# Shaping a minibinder for Skp

How can a small protein grip a surface where greasy side chains lie among charged and polar ones, spread over helices and loops? That is the problem posed by this site on the chaperone Skp from Rahnella, approached here with a 66-residue minibinder. All structures and binding effects below are computed, not measured.

Target sequence: MHSVINRRITKTLALVILAGGLLSGCDSKTVGDKEVKFVNIEQVVNESGLAAQQKTHLEAVYKSLQGTAKQAEEIYKTMTPEKAAQVRQADTKALNAQWQVQMQAARQVVADQIKKSAEQYRVAHKIGAILPVQTTVSYAKDLDISTELAAQLKTEKVTFGELPKLTPKMAPQPAAKTPEAKK

Starting binder: QSNKPVSEMTFEEFLERIKEQLESGEATSGPEAFIRVFLGGKAEPVSEEDAETIRKESAFYVDLSQ

Structure prediction before any mutation:
């Protein structure tokens, strides 16, 4: 007998909860905080002008390394041909290593700028996540924010690191005195 | 020989040479994939053997931290 009364009360409470839930159900549009957007990073880097800025910086790096290579050729003149060949081989490795370090550093600066700008965009537009298209099987084109992110990045200036500094181990020597006789 | 000194390379020739030496497979992680797509290649770390050769035999002090 007592279970019938409990079931009636339970059903009545459920109806009241459902009616209150129906009023709350009108806010289904709040799902926007979980919205996912997509970005084509290659498009962003090109359309934002970041690729051009990176190229300009790496051109300055290359000119700096070219100057070092010219300085090195003057240093080799103070050595025997055999010693010069050995040192030139090591300096070639050093220039290549420095170029790789500088390329990686510049890539990191640009990547960090895009990450920062994308986070600002995500917060401002109440987006849940921004995913790269390169790792996405399928997405609706109206979820693509590449053009908008590129436009936002266009207004931002990027600062690349310092140019490479290779310091001679010895001061440049005056014209040879005795060593050329020992060749 | 076909290999110019760096002092005689154009900017384009130098970049092409570096890309040829660094060319590798695709990236293995999301952050690395981002860098690869964005920068057109993977930067190869300097081997310990090459770093030691540079330190011992180079005419220059080389800072590889940047």
């Amino acid at each position: 007998m007592h279970s019938v009364i409990n079931r009636r009360i339970t059903k009545t409470l459920a109806l009241v909860i459902l009616a209150g839930g129906l009023l709350s159900g009108c806010d289904s549009k709040t799902v926007g905080d979980k919205e996912v957007k997509f970005v084509n990073i290659e498009q962003v880097v090109n359309e934002s002008g970041l690729a051009a800025q990176q190229k300009t910086h790496l051109e300055a790096v290359y000119k700096s390394l070219q100057g070092t290579a010219k300085q090195a050729e003057e240093i080799y003149k103070t050595m025997t041909p055999e010693k010069a060949a050995q040192v030139r081989q090591a300096d070639t490795k050093a220039l290549n290593a420095q170029w790789q370090v500088q390329m990686q550093a510049a890539r990191q600066v640009v990547a960090d700028q895009i990450k920062k700008s994308a986070e600002q965009y995500r917060v401002a537009h109440k987006i849940g996540a921004i995913l790269p298209v390169q790792t996405t099987v399928s997405y609706a084109k109206d979820l693509d924010i590449s053009t908008e992110l590129a436009a936002q990045l266009k207004t931002e200036k990027v600062t690349f690191g310092e140019l490479p500094k290779l310091t001679p181990k010895m001061a440049p020597q005056p014209a040879a005195k005795t060593p050329e006789a020992k060749k | 020989q076909s290999n110019k000194p760096v002092s005689e390379m154009t900017f384009e020739e130098f970049l092409e040479r570096i890309k040829e030496q660094l060319e590798s497979g695709e990236a293995t992680s999301g952050p690395e994939a981002f860098i690869r797509v964005f920068l057109g290649g993977k930067a190869e770390p300097v081997s310990e053997e090459d770093a030691e050769t540079i330190r011992k035999e180079s005419a220059f002090y080389v800072d590889l931290s940047q």

## Trial 1: Glu44Tyr and Val46Glu

Problem: Where does the Glu44Tyr, Val46Glu variant land relative to the starting design?

Solution: On par in the prediction, so neither substitution is kept. Originally, the binder's loop residue Glu44 grazes target Gln100, and its Val46 rests on target Ala97. The variant cannot be placed reliably, leaving its contacts unknown.

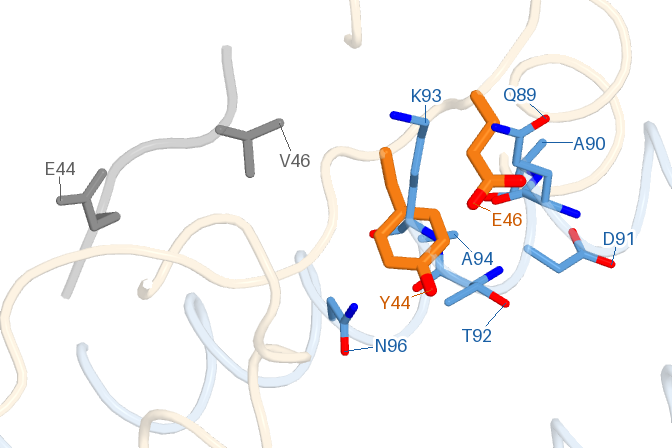
Glu44Tyr and Val46Glu overlaid on the earlier pose near target Lys93 and Asn96, with old side chains gray, new ones orange and target residues blue. Throughout, dashed lines are the polar contacts of just the one model drawn; some don't hold up in repeat predictions, and the text doesn't count them.

## Trial 2: Phe34Ile and Tyr61Met

Problem: Do Phe34Ile and Tyr61Met strengthen the binder's hold?

Solution: No, predicted binding stays roughly level, and the start stands. In binder helix 2, position 34 loses target Ile41. The binder's Met61 gives up tyrosine's packing but keeps the backbone hydrogen bond to target Thr167, suggesting that this ring is dispensable.

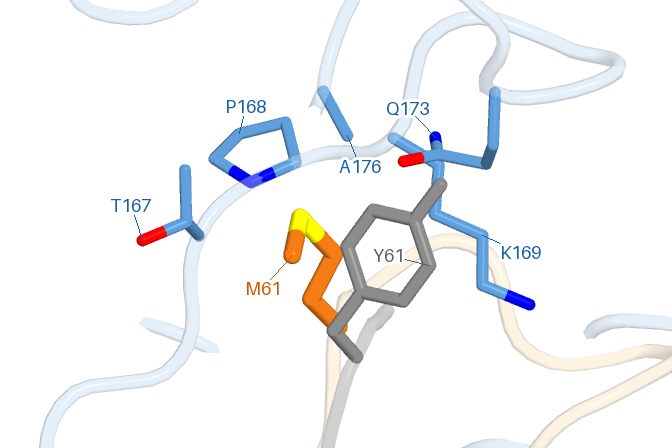
Tyr61Met beside target Thr167, Pro168 and Lys169.

## Trial 3: Phe38Tyr and Ser58Phe

Problem: Do Phe38Tyr and Ser58Phe weaken or strengthen binding?

Solution: They weaken predicted binding and are dropped. Beforehand, binder Phe38 touches target Ile41, and binder Ser58 hydrogen-bonds to target Asp91. Phenylalanine lacks serine's hydroxyl, a plausible cost, but the new pose is uncertain and either substitution could be responsible.

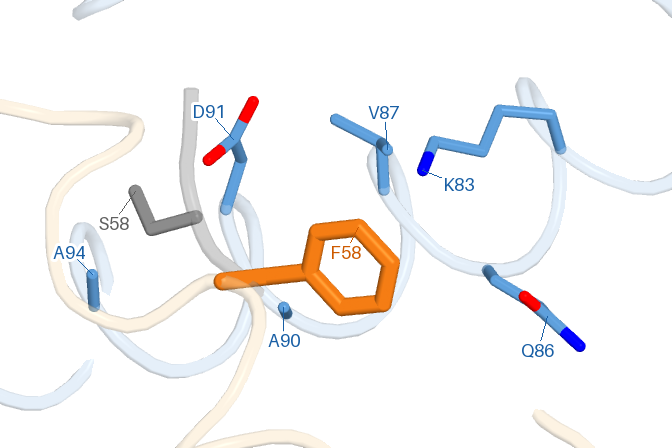
Ser58Phe near target Val87, Ala90 and Asp91.

## Trial 4: Arg55Lys, Glu57Asn and Tyr61His

Problem: After Arg55Lys, Glu57Asn and Tyr61His, how well does this binder bind?

Solution: About as well as before, by prediction, so none is kept. The original residues meet target Lys169, Gln86 and Thr167, respectively. Without a dependable new pose, contacts cannot explain the tie.

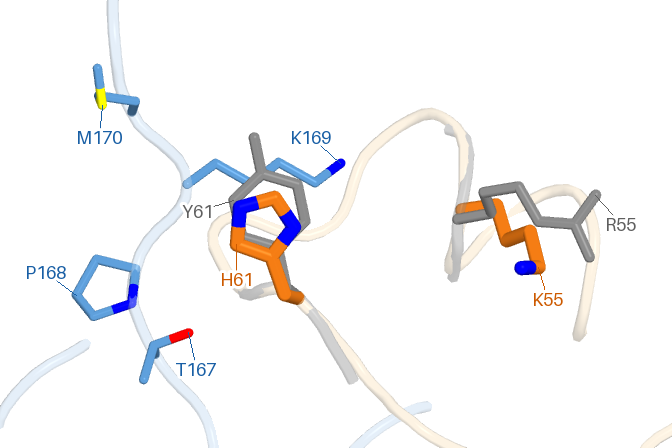
Tyr61His and Arg55Lys with target Thr167 through Met170.

## Trial 5: Phe34Trp and Phe60Leu

Problem: Does the Phe34Trp, Phe60Leu variant gain or lose affinity?

Solution: It loses predicted affinity and is set aside. Binder Phe60 occupies a pocket lined by target residues including Thr68, Ala72, Leu166 and Pro168. Leucine may underfill it, or tryptophan may crowd target Ile41; the variant's placement is too uncertain to tell.

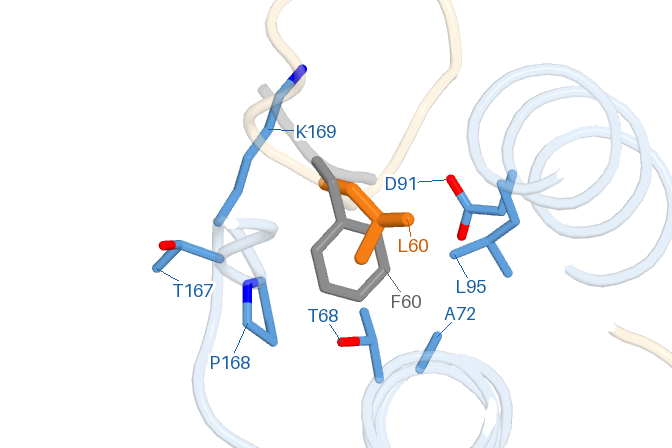
Phe60Leu among target Thr68, Ala72 and Pro168.

## Trial 6: Phe14Gln and Leu39Phe

Problem: Where do Phe14Gln and Leu39Phe leave the binder relative to the best design so far?

Solution: Level in the prediction, so the start remains. Binder Phe14 initially lies against target Tyr62 and Trp99, and binder Leu39 against target Arg107. No trustworthy pose shows how the polar amide and the added ring are accommodated.

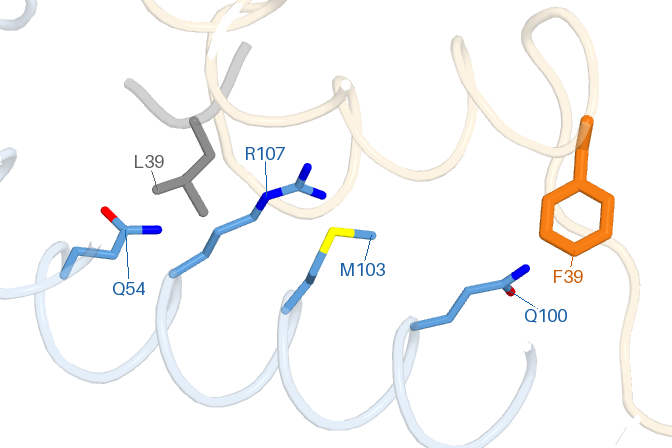
Leu39Phe overlaid on the earlier pose near target Met103 and Arg107.

## Trial 7: Phe11Met, Glu32Lys and Tyr61His

Problem: Do Phe11Met, Glu32Lys and Tyr61His tighten the binder's grip?

Solution: Yes, predicted binding is far stronger, and all three carry forward. The pose shifts. In binder helix 1, Phe11 lay against target Lys55, Leu58, Glu59 and Tyr62; the methionine instead meets target Ala69, Asp91 and Leu95. Binder Phe14 gains target Thr92 and Leu95.

Binder position 32 reverses charge without a lasting contact either way, while binder His61 keeps the backbone bond to target Thr167. Flexible methionine may help the helix settle differently, but no substitution is tested alone.

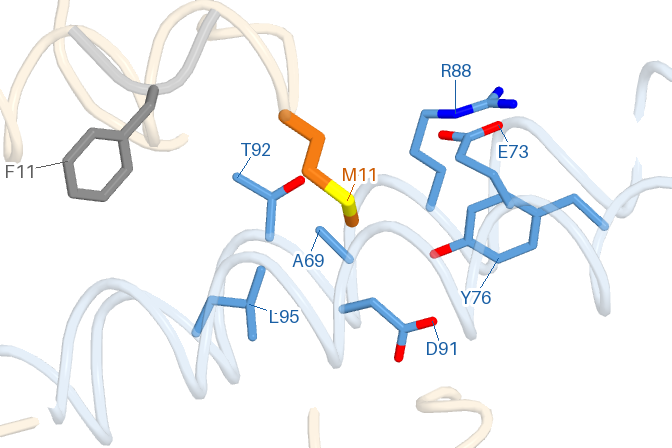
Phe11Met near target Ala69, Asp91 and Leu95, with the old binder overlaid on the new pose.

## Trial 8: Leu22Val and Ala59Val

Problem: Is binding weaker or stronger with Leu22Val and Ala59Val?

Solution: Neither; modelled binding is steady, and the pair is not kept. The binder's shorter Val22 loses target Tyr62 but retains Leu58, Glu59 and Trp99. Binder Val59 preserves alanine's backbone bonds to target Asp91 and Lys169, so both positions appear to tolerate a compact hydrophobic replacement.

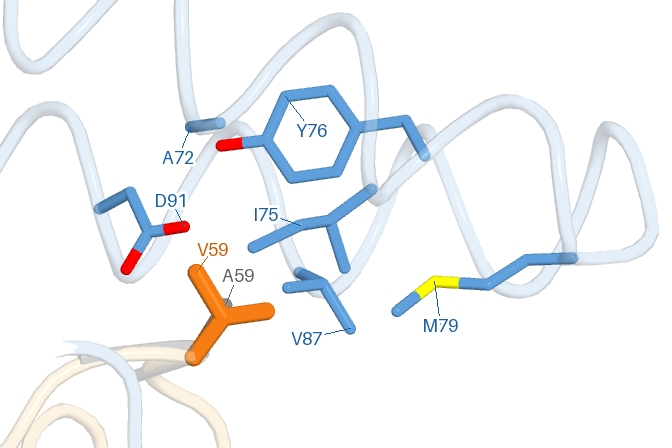
Ala59Val beside target Ile75 and Asp91.

## Trial 9: Ser7Val and Leu22Tyr

Problem: How well does the binder bind after Ser7Val and Leu22Tyr?

Solution: Probably less well, the prediction says, so both are dropped. Binder position 7 only brushes target Gln89 either way, and binder Tyr22 keeps leucine's partners. However, helix 2 loses contacts with target Arg107, Ala111 and Pro132, perhaps because the larger ring nudges the binder.

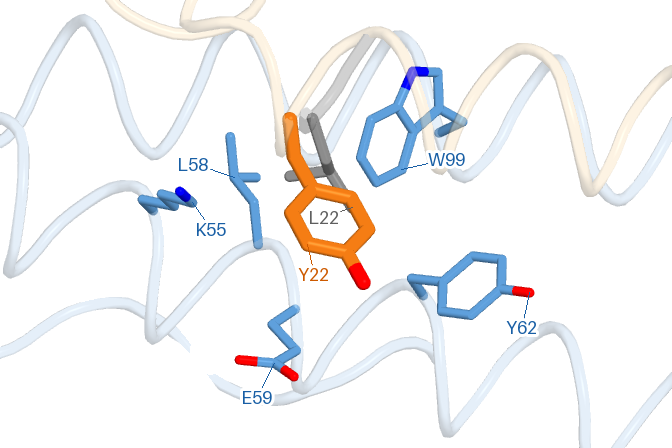
Leu22Tyr among target Leu58, Glu59, Tyr62 and Trp99.

## Trial 10: Phe14Ile and Phe60Arg

Problem: Is affinity gained or lost with Phe14Ile and Phe60Arg?

Solution: Predicted affinity falls sharply, and neither is kept. Binder Ile14 retains target Leu95 and Asn96 but loses Thr92. Binder Arg60 loses all the ring's pocket contacts, and the pose shifts. Burying a charge in that largely nonpolar pocket is probably costly.

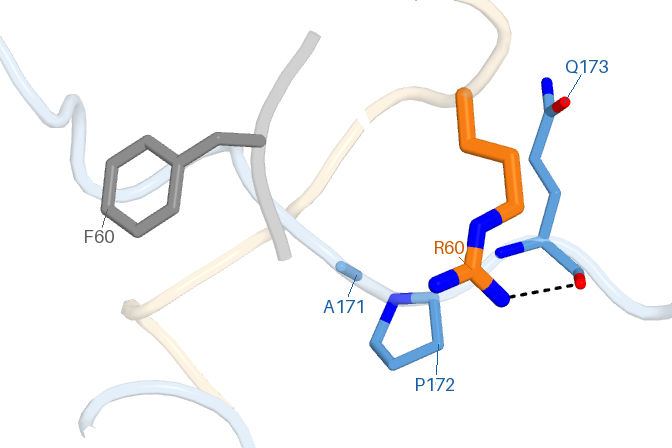
Phe60Arg near target Ala171, Pro172 and Gln173, with the old binder overlaid on the new pose.

## Trial 11: Leu15Tyr, Thr28Arg and Phe60Leu

Problem: Where does the Leu15Tyr, Thr28Arg, Phe60Leu variant land against the best design so far?

Solution: Far below it in the prediction, so it is discarded. Binder Tyr15 reaches beyond target Tyr62 to Leu65, Gln66 and Ala69, and binder Arg28 adds backbone bonds to target Gln54 and Arg107. Yet binder Leu60 loses much of the pocket, including target Leu166 through Pro168. Trial 5 also points toward Phe60Leu, though neither trial isolates it.

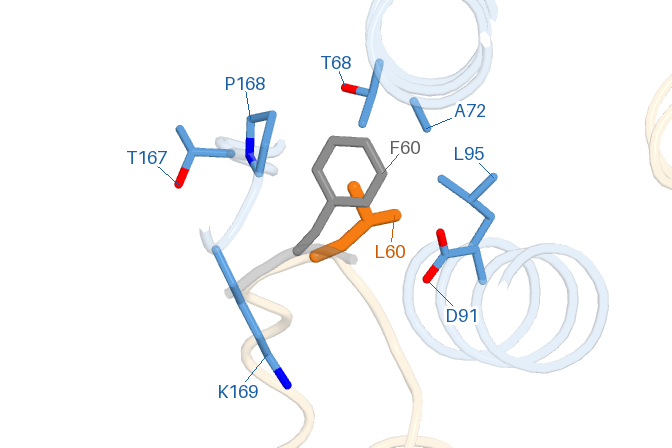
Phe60Leu near target Thr68, Asp91 and Leu95.

## Trial 12: Phe14Val, Ala27Val and Pro45Thr

Problem: Do Phe14Val, Ala27Val and Pro45Thr strengthen the hold?

Solution: No, computed binding is about the same, and none carries forward. Binder Val14 loses target Leu95, and binder Thr45 loosens against target Gln100 and Val101. Binder Val27 nestles against target Leu58, Trp99 and Met103, where extra hydrophobic contact may offset those losses.

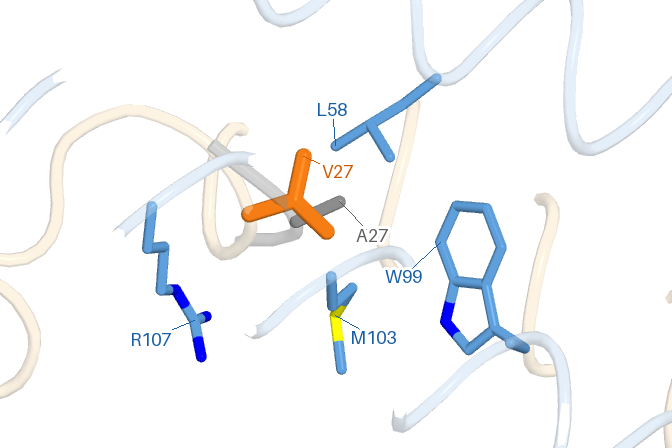
Ala27Val beside target Leu58, Trp99, Met103 and Arg107.

## Trial 13: Leu15Gln and Arg55Lys

Problem: Do Leu15Gln and Arg55Lys weaken or strengthen binding?

Solution: They greatly weaken predicted binding and are dropped. Binder position 15 trades target Tyr62 for Trp99, and binder Met11 loses target Ala69 and Asp91. Binder Lys55 preserves the backbone bond to target Lys169, so the likelier cause is polar glutamine unsettling the packing of helix 1.

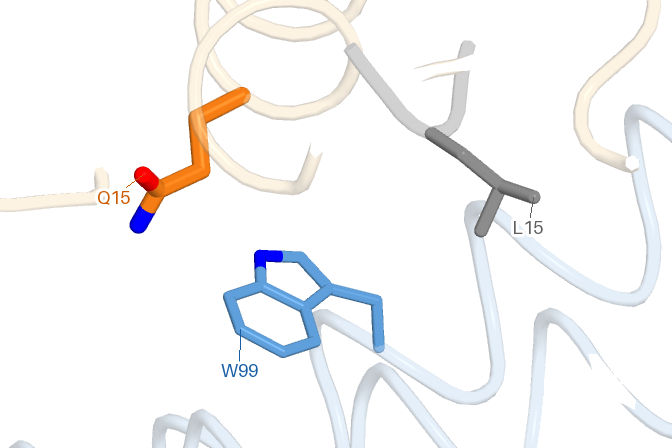
Leu15Gln near target Trp99, with the old binder overlaid on the new pose.

## Trial 14: Pro45Leu and Asp63Arg

Problem: After Pro45Leu and Asp63Arg, how well does this binder bind?

Solution: It is expected to bind about as well, so neither is adopted. Binder Leu45 adds target Gln104, while binder Leu64 loses target Gln98 and Val101. Binder position 63 still bonds to target Gln98 through its backbone, which may explain why reversing its charge is tolerated.

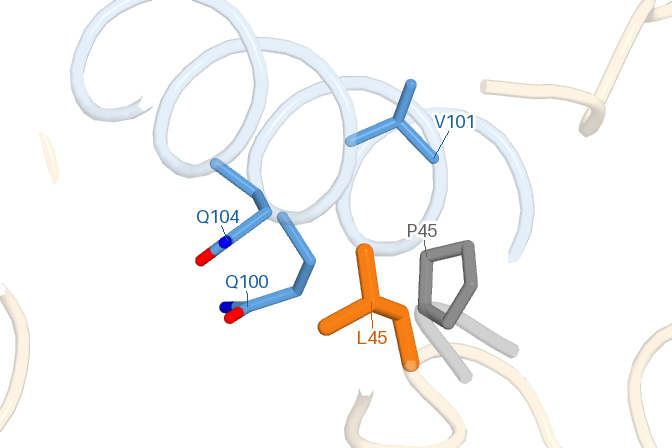
Pro45Leu beside target Gln100, Val101 and Gln104.

## Trial 15: Met11Ile and Ile35Gln

Problem: Does the Met11Ile, Ile35Gln variant gain or lose affinity?

Solution: Neither; predicted affinity is roughly unchanged, and the variant is not kept. Binder Ile11, still hydrophobic, retains target Leu95 and trades Ala69 and Asp91 for Tyr76, Arg88 and Thr92. Binder Gln35 lets go of target Pro132 and Gln134, a loss that added packing by binder Leu15 may balance.

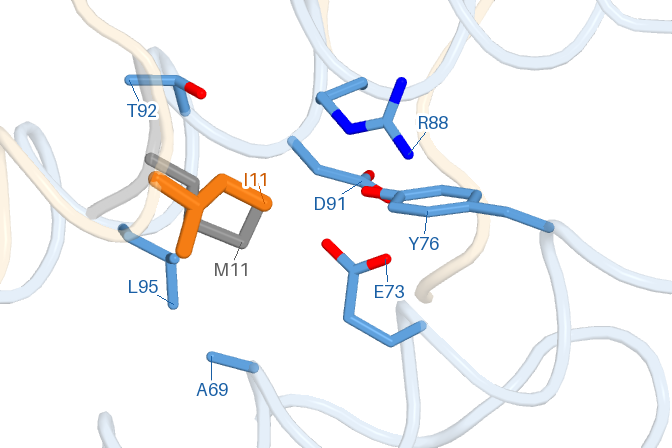
Met11Ile among target Tyr76, Arg88, Thr92 and Leu95.

## Trial 16: Gly30Asn and Arg55Lys

Problem: Where do Gly30Asn and Arg55Lys put the binder relative to the best design so far?

Solution: Above it in the prediction, and both carry forward. Their own contacts do not explain why: binder position 30 still has no lasting partner, and binder Lys55 keeps the backbone bond to target Lys169. Nearby in sequence to position 30, binder Ala27 gains target Met103 and Arg107, and binder Pro31 gains target Glu42. Replacing flexible glycine may steady that loop.

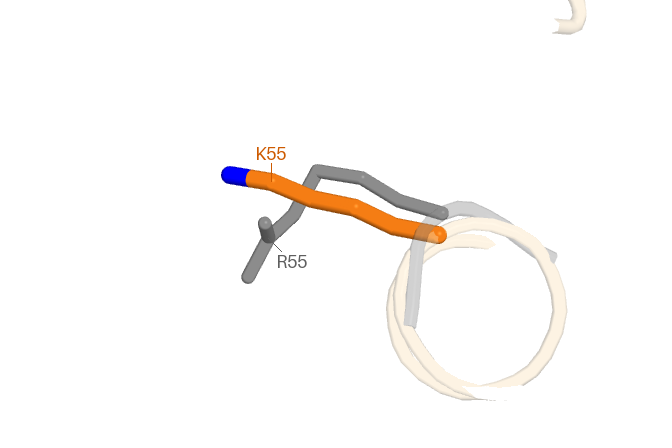
Arg55Lys, with no target residue near enough to draw.

## Trial 17: Leu15Trp, Leu22Glu and Gly41Lys

Problem: Do Leu15Trp, Leu22Glu and Gly41Lys strengthen the binder's hold?

Solution: No, predicted binding becomes far weaker, and all three are dropped. Binder Glu22 loses target Leu58, Tyr62 and Trp99; despite bonding to the backbone of target Glu59, it sits near that residue's like charge. Binder Lys41 loses glycine's backbone bond to target Gln104. Bulky binder Trp15 adds contacts but may displace its neighbors Met11 and Phe14, which lose some. Each could contribute.

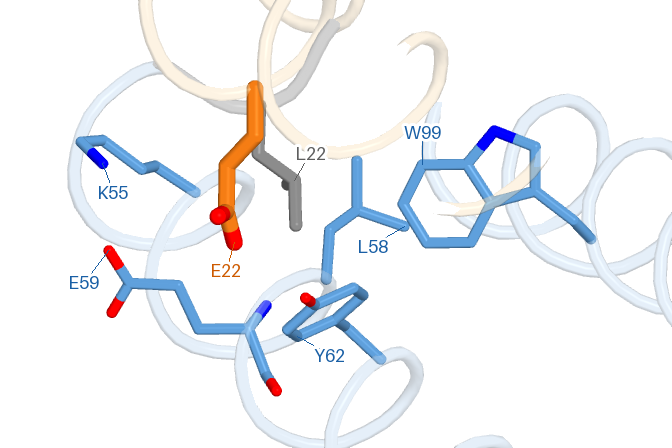
Leu22Glu near target Leu58, Glu59, Tyr62 and Trp99.

## What this target wants

The best design overall comes from trial 16 and combines Phe11Met, Gly30Asn, Glu32Lys, Arg55Lys and Tyr61His. It is predicted to bind far better than the start, with a confidently modelled interface.

Final binder: QSNKPVSEMTMEEFLERIKEQLESGEATSNPKAFIRVFLGGKAEPVSEEDAETIKKESAFHVDLSQ

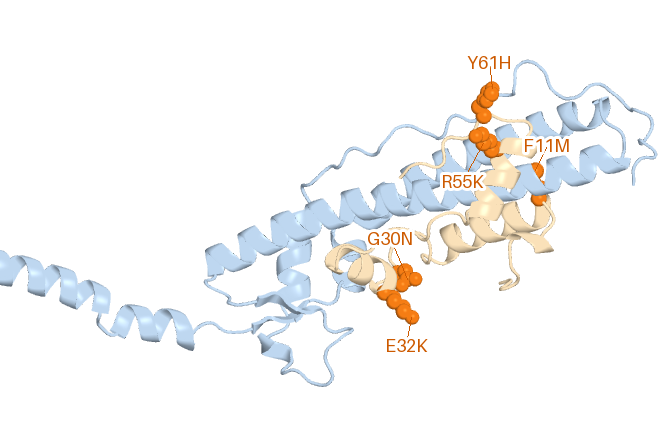
The final complex, with the target pale blue, the binder pale orange and side chains that differ from the start as orange spheres.

Because substitutions come in groups, preferences at single positions are inferences. The predictions favor a phenyl ring at binder position 60, between target Thr68, Ala72 and Pro168. Around it, binder Ser58 offers a hydroxyl to target Asp91, and binder positions 59 and 61 pair with the target's backbone while tolerating different side chains.

On binder helix 1, they favor methionine or isoleucine at 11 against target Leu95, leucine at 15 against target Tyr62, and leucine or valine at 22 against target Leu58 and Trp99. Binder position 14 is more forgiving. On helix 2, the binder's Phe34 and Phe38 cover target Ile41 and Ala111.

The predictions disfavor designs with leucine or arginine at binder position 60, large rings or polar side chains at 15 and 22, or Ser58Phe together with Phe38Tyr.